# Tuning a minibinder against a DUF4402 protein

A cysteine set in a beta strand, with serine, glycine and valine close by, marks this site on a DUF4402 domain-containing protein from Sphingomonadales. The binder was an 83-residue miniprotein. All structures and binding effects here were computed, and none was measured.

Target: MSKFIKAALASSVLAASVMGATAAHADTASADASANILQQVSVTNTADLDFATIVSAPTGSTVVVSSAGAVTCNGDLVCSGTATAAGFSVSGTTGETVDVDVDASVTLTNADGDTMSASLSPSVSTILLAGGDSFTVGGTLSVGADQADGAYSGSFDVDVDYQ

Starting binder: GEPRPLSPEERERVRKKHERLLKFFPKIKEGEPFKFEGEGLKVNIKKTYEGSNKPRYYFFDEDGKELNSAQQSNALNAIARAQ

Computed backbone of the complex, before any changes:
Amino acid sequence: MSKFIKAALASSVLAASVMGATAAHADTASADASANILQQVSVTNTADLDFATIVSAPTGSTVVVSSAGAVTCNGDLVCSGTATAAGFSVSGTTGETVDVDVDASVTLTNADGDTMSASLSPSVSTILLAGGDSFTVGGTLSVGADQADGAYSGSFDVDVDYQ
Amino acid sequence: GEPRPLSPEERERVRKKHERLLKFFPKIKEGEPFKFEGEGLKVNIKKTYEGSNKPRYYFFDEDGKELNSAQQSNALNAIARAQ
Repeated sequence: MSKFIKAALASSVLAASVMGATAAHADTASADASANILQQVSVTNTADLDFATIVSAPTGSTVVVSSAGAVTCNGDLVCSGTATAAGFSVSGTTGETVDVDVDASVTLTNADGDTMSASLSPSVSTILLAGGDSFTVGGTLSVGADQADGAYSGSFDVDVDYQ
Repeated sequence: GEPRPLSPEERERVRKKHERLLKFFPKIKEGEPFKFEGEGLKVNIKKTYEGSNKPRYYFFDEDGKELNSAQQSNALNAIARAQ
């Protein structure tokens, strides 16, 4: 008798637990979580902007290297050698757009401290990344009247950021 | 400090050198390379227009390799002194 009563009570407790556990004590809501991970953008110089060799004249003028690499030698200047636009390689997440920002100008200086200025012209202001992405930077070099001799050099910055 | 301006004597030397060079280059004809020899240098100079009404010049060594900028500067100095 007592063993069967204990078993019946255990069964009743189990049934009561099932009824109590399924009653309206729980309220459930859901929210989605998401994240978007981008590859770190990278830019690498692949070619330097080179105006080649220039013989100055009694009047100042300009030499233009377009972002496509075309050269215009203005005024009475004599231009020689191979000129090149600067080149840059870009990597990042394919399908994303990046902004291209280039310094407006660069100062070129020789060993004696003489200077020239070049305004800079990028080939693009934005890139839709597709793999193997690149851009170029041309410039317009201002050559003074009787510009002093020497090798002139300078550096400019480019910045590439996701939109 | 700021770079100093060239002295009048320095400006005159630069002007005379460049005047000699500006008179030299128009003598070069498009087509056959112009050969210059002087100061132990042997260079070939080609004149081309590359789709422009302004000429462009290229310097080569005896082997047909284009001179770098330092080699071109040496050649220009030698040419100017020979004028």

At the start, the binder's Tyr57, in its third strand, made backbone hydrogen bonds with target Cys79 and Gly81, while its first helix lay over target Val55 and Val78. Each swap below changed the binder and was compared with the current lead, the best design up to that point.

## Trial 1: Phe59Leu

With Phe59Leu, binding was expected to increase. In the third strand, phenylalanine had rested against target Ser80, which leucine only grazed. Binder Tyr58 also lost touch with target Thr82, and binder Leu76 with target Val55. These losses did not explain the gain, but the variant became the current lead.

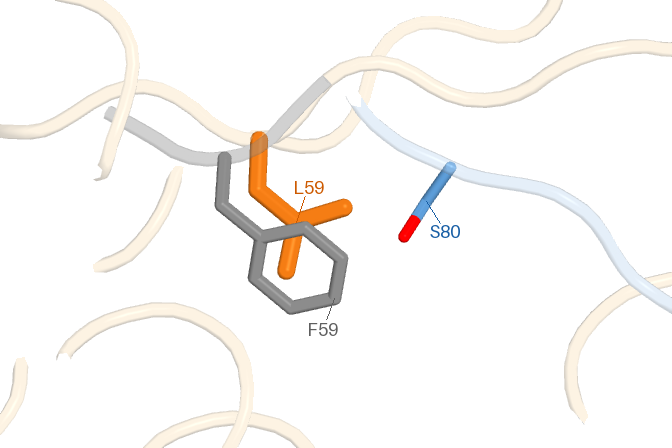
Phe59Leu beside target Ser80, with the old side chain gray, the new one orange and target residues blue. The close-ups each come from a single predicted structure, whose polar contacts are dashed; a bond that most other predictions lack is treated as absent in the text.

## Trial 2: Glu66Leu

The model suggested that Glu66Leu severely hindered recognition. This loop glutamate had hydrogen-bonded to both the backbone and side chain of target Thr82. Leucine's side chain cannot do that, which may be why the variant could not be reliably placed.

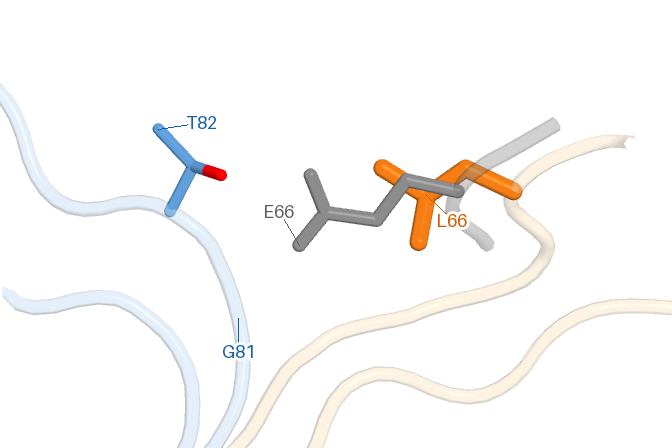
Glu66Leu overlaid on the earlier pose, with target Gly81 and Thr82.

## Trial 3: Arg56Gln

The Arg56Gln variant was predicted to bind worse. From the third strand, arginine had leaned on target Val71 and hydrogen-bonded to the Gly81 backbone. Glutamine lost that bond and only brushed Val71 and Cys79, so it was probably too small to cover this surface.

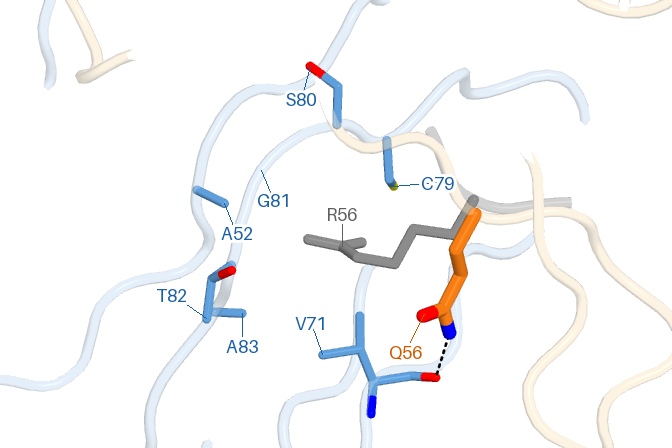
Arg56Gln with target Val71, Cys79, Gly81 and their neighbors.

## Trial 4: Lys54Pro

Expected binding fell sharply with Lys54Pro. The loop lysine had skimmed target Cys73 and Gly75, whereas proline settled against Cys73. The contacts did not account for the drop, though proline's rigid ring may have strained the loop.

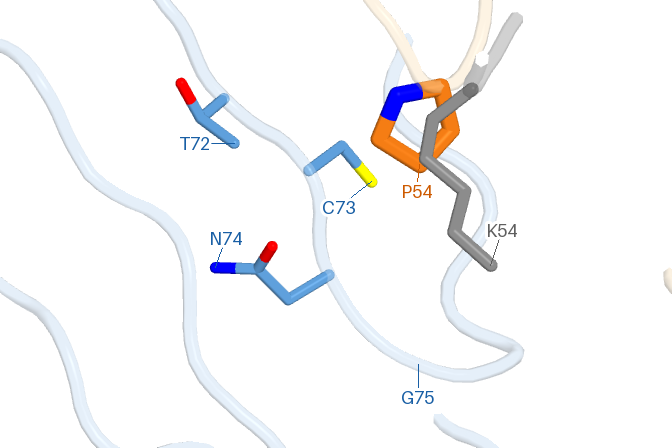
Lys54Pro near target Cys73 and Gly75.

## Trial 5: Gln72Leu

Modelling indicated that Gln72Leu badly impaired recognition. Glutamine, in the second helix, had hydrogen-bonded to target Thr53 and Ser80. Leucine gave no trustworthy complex, plausibly because it offered those hydroxyls no polar partner.

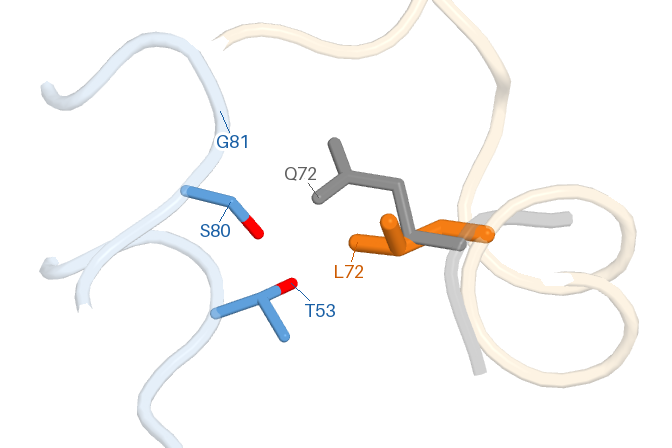
Gln72Leu superimposed on the earlier pose, with target Thr53, Ser80 and Gly81.

## Trial 6: Arg56Trp

The Arg56Trp variant was computed to bind better. Tryptophan kept arginine's Val71 contact and Gly81 backbone hydrogen bond, and spread across target Val63, Cys73, Cys79, Ser80 and Ala83. Its broad ring seemed to suit this largely nonpolar patch while still supplying a hydrogen-bond donor. Binder Glu50, Lys54 and Gln72 also drew against target Val71, Cys73 and Ser80, respectively. This became the current lead.

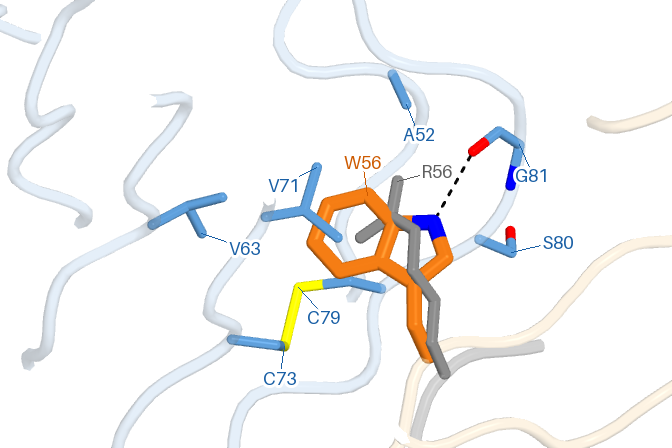
Arg56Trp among target Val63, Val71, Cys73, Cys79 and Gly81.

## Trial 7: Pro3Ala and Arg11Lys

With Pro3Ala and Arg11Lys together, binding was expected to decrease. Near the N-terminus, alanine lost proline's contact with target Asp112 and Gly113. In the first helix, lysine met target Asp146, where arginine had grazed Asp114 and Ala148. Binder Arg4 gained a salt bridge to target Asp114, while binder Lys17 lost its bridge to target Asp149. Neither swap could be blamed alone.

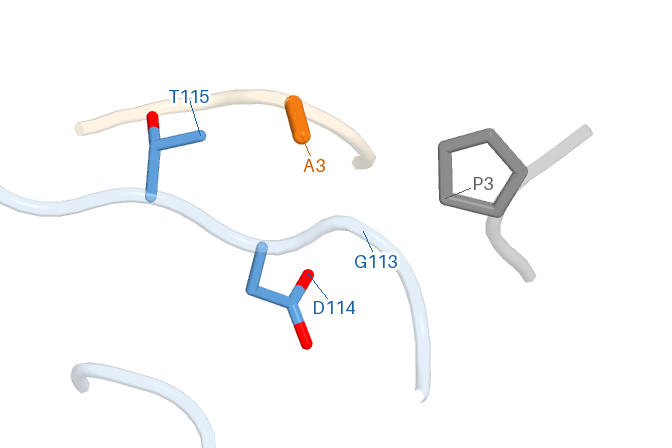
Pro3Ala near target Gly113, Asp114 and Thr115, with the old binder overlaid on the new pose.

## Trial 8: Gln72Asn

The model suggested that Gln72Asn greatly hindered recognition. Glutamine had nestled against target Thr53 and Ser80, hydrogen-bonding to Ser80 and the Gly81 backbone. Asparagine, one carbon shorter, kept only the Ser80 bond. The pose shifted, and binder Trp56 left target Ala83. Reach apparently mattered here as well as polarity.

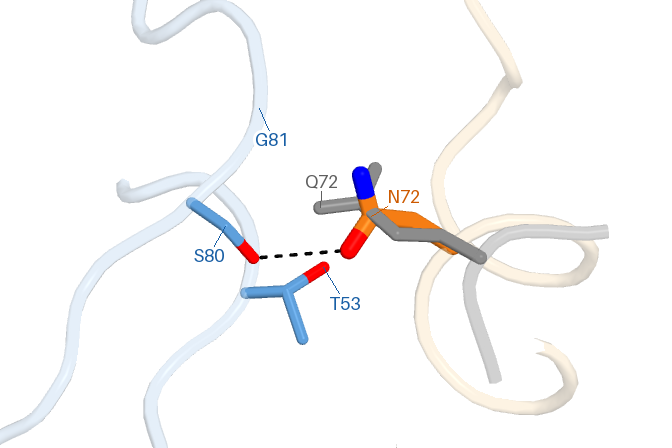
Gln72Asn with target Thr53, Ser80 and Gly81.

## Trial 9: Leu22Ala and Phe25Glu

The Leu22Ala and Phe25Glu variant was predicted to bind far worse. In the first helix, leucine had covered target Val55, Ala57 and Val78, and phenylalanine had met Val78. Neither replacement held a lasting contact, and a new salt bridge from binder Arg11 to target Asp146 did not compensate. Lost hydrophobic cover was a likely cause, though the swaps were not tested separately.

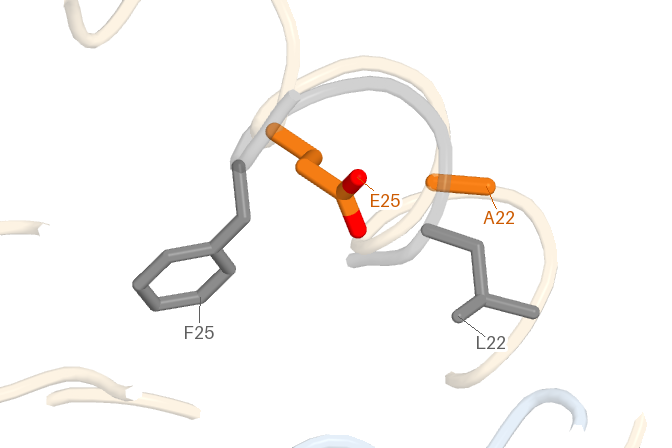
Leu22Ala and Phe25Glu, with the old binder overlaid on the new pose and no target residue near enough to draw.

## Trial 10: Glu66Gln

Binding was expected to weaken with Glu66Gln. Glutamine kept the hydrogen bond to target Thr82's side chain but lost the backbone one. A carboxylate accepts hydrogen bonds through both oxygens, which may explain glutamate's edge over the amide.

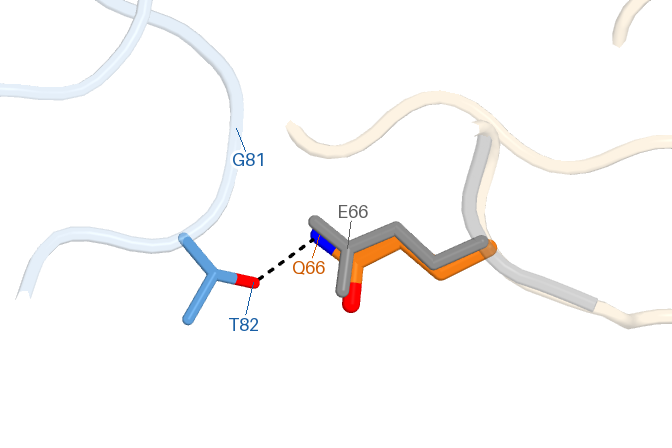
Glu66Gln beside target Gly81 and Thr82.

## Trial 11: Val14Ala and Phe25Leu

Modelling indicated that Val14Ala with Phe25Leu enhanced recognition. Both sat in the first helix: alanine gave up valine's contact with target Asp149, and leucine touched Val78 more lightly than phenylalanine had. Binder Leu6, Arg11 and Arg15 picked up target Ala148, Asp146 and Pro58, respectively, while other contacts, including binder Lys17's salt bridge, disappeared. The helix may have seated better, but neither swap could be credited alone. Both entered the current lead.

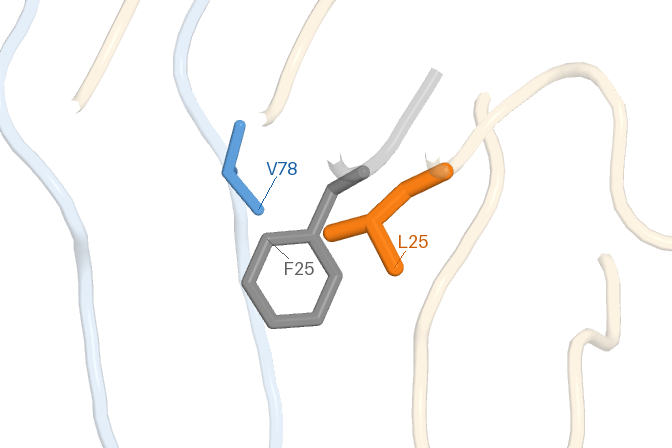
Phe25Leu next to target Val78.

## Trial 12: Leu59Phe

The Leu59Phe variant was predicted to bind about as well. Restoring phenylalanine firmed up the faint contact with target Ser80 to no clear benefit, so leucine's earlier advantage may have depended on context. The current lead kept Leu59.

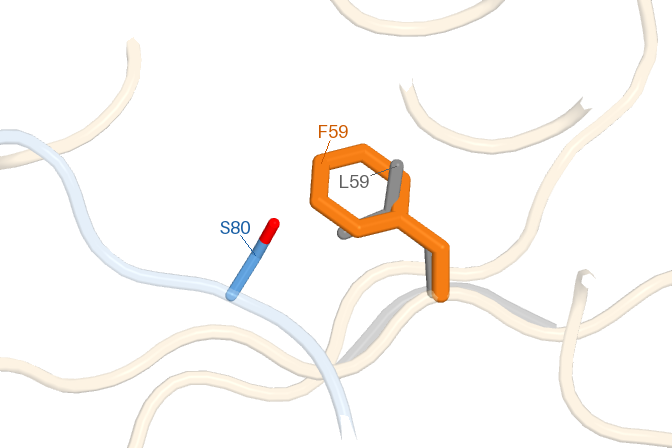
Leu59Phe beside target Ser80.

## Trial 13: Tyr58Asn

With Tyr58Asn, expected binding dropped steeply. In the third strand, tyrosine had lain against target Gly81, and asparagine hydrogen-bonded to that residue's backbone instead. Glycine leaves room for a flat ring to approach closely, and the new bond probably could not replace that fit.

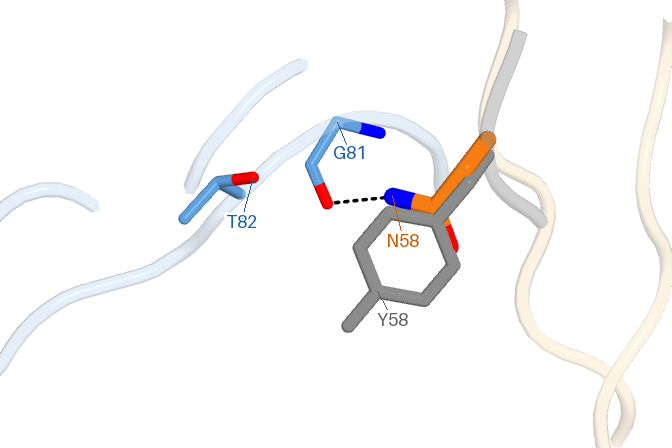
Tyr58Asn with target Gly81 and Thr82.

## Trial 14: Trp56Thr

The model suggested that Trp56Thr strongly hindered recognition. Of tryptophan's broad footprint, threonine kept only target Cys79, and the Gly81 hydrogen bond vanished. As with glutamine, a smaller side chain seemed unable to span the patch.

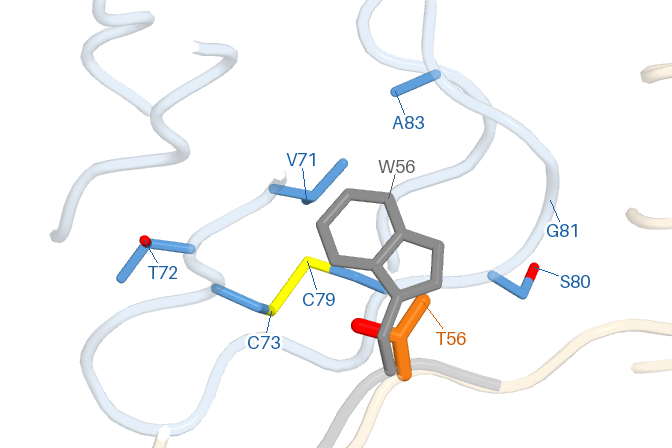
Trp56Thr with target Val71, Cys73, Cys79, Gly81 and nearby residues.

## Trial 15: Glu50Arg and Glu66Tyr

The Glu50Arg and Glu66Tyr variant was computed to bind much worse. These loop glutamates had touched target Val71 and hydrogen-bonded to Thr82, respectively, and the variant found no dependable pose. That fitted the earlier losses at position 66, although Arg50 may have contributed.

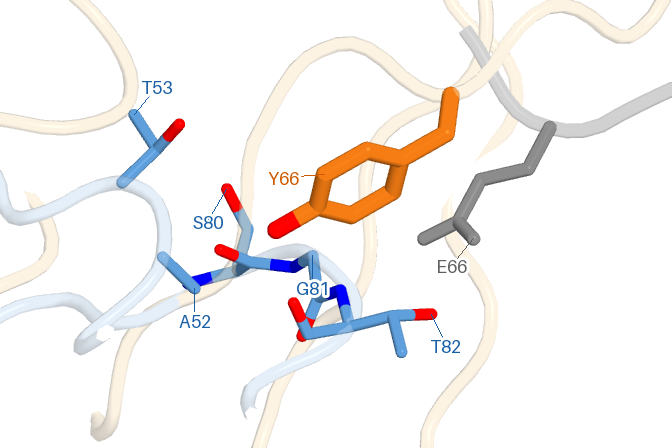
Glu66Tyr overlaid on the earlier pose, near target Ser80, Gly81 and Thr82.

## Trial 16: Arg11Phe and Lys17Gln

With Arg11Phe and Lys17Gln, binding was expected to fall greatly. In the first helix, arginine had contacted target Asp146 and lysine had contacted Val55. The resulting pose was too uncertain to interpret. Removing positive charge near target aspartates may have hurt, but neither swap was isolated.

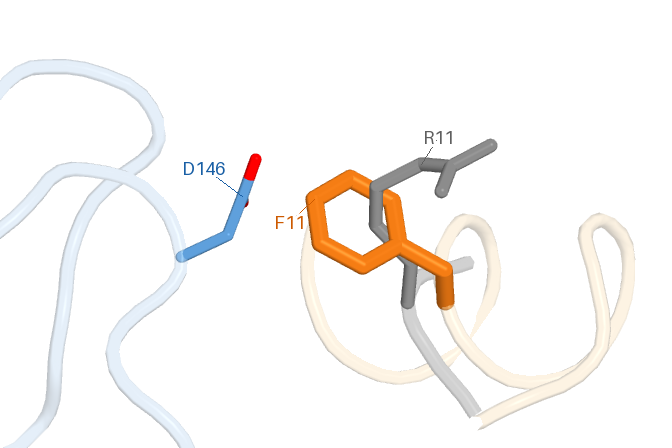
Arg11Phe superimposed on the earlier pose, beside target Asp146.

## What this target wants

The best design came from trial 11 and carried Val14Ala, Phe25Leu, Arg56Trp and Phe59Leu. It was predicted to bind far better than the start, with a confidently modelled interface.

Final binder: GEPRPLSPEERERARKKHERLLKFLPKIKEGEPFKFEGEGLKVNIKKTYEGSNKPWYYLFDEDGKELNSAQQSNALNAIARAQ

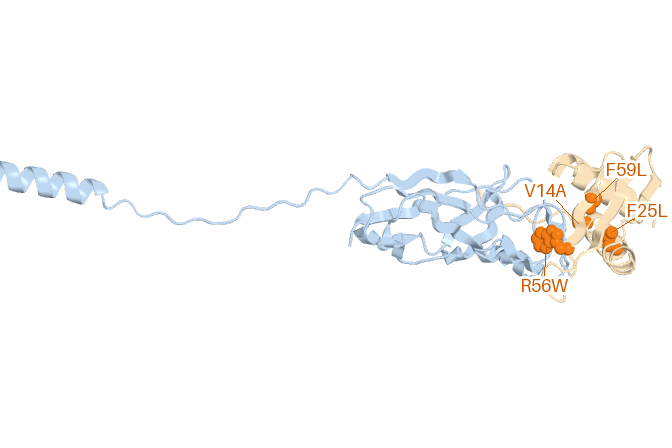
The final complex, with the target pale blue, the binder pale orange and side chains that differ from the start as orange spheres.

The predictions favored an interface built around target Cys79 through Thr82, with binder Tyr57 pairing backbone to backbone. On the binder, position 56 preferred tryptophan's large ring and hydrogen-bond donor, and position 58 preferred tyrosine against target Gly81. Position 66 did best with a carboxylate facing target Thr82, and position 72 with glutamine's long polar reach toward target Ser80. Position 59 accepted leucine or phenylalanine.

More tentatively, since the evidence came from paired swaps, the predictions favored hydrophobic residues at binder positions 22 and 25, positive charges at 11 and 17, and proline at 3. They disfavored shrinking 56, 58 or 72, putting leucine at 66 or 72, and placing proline at 54.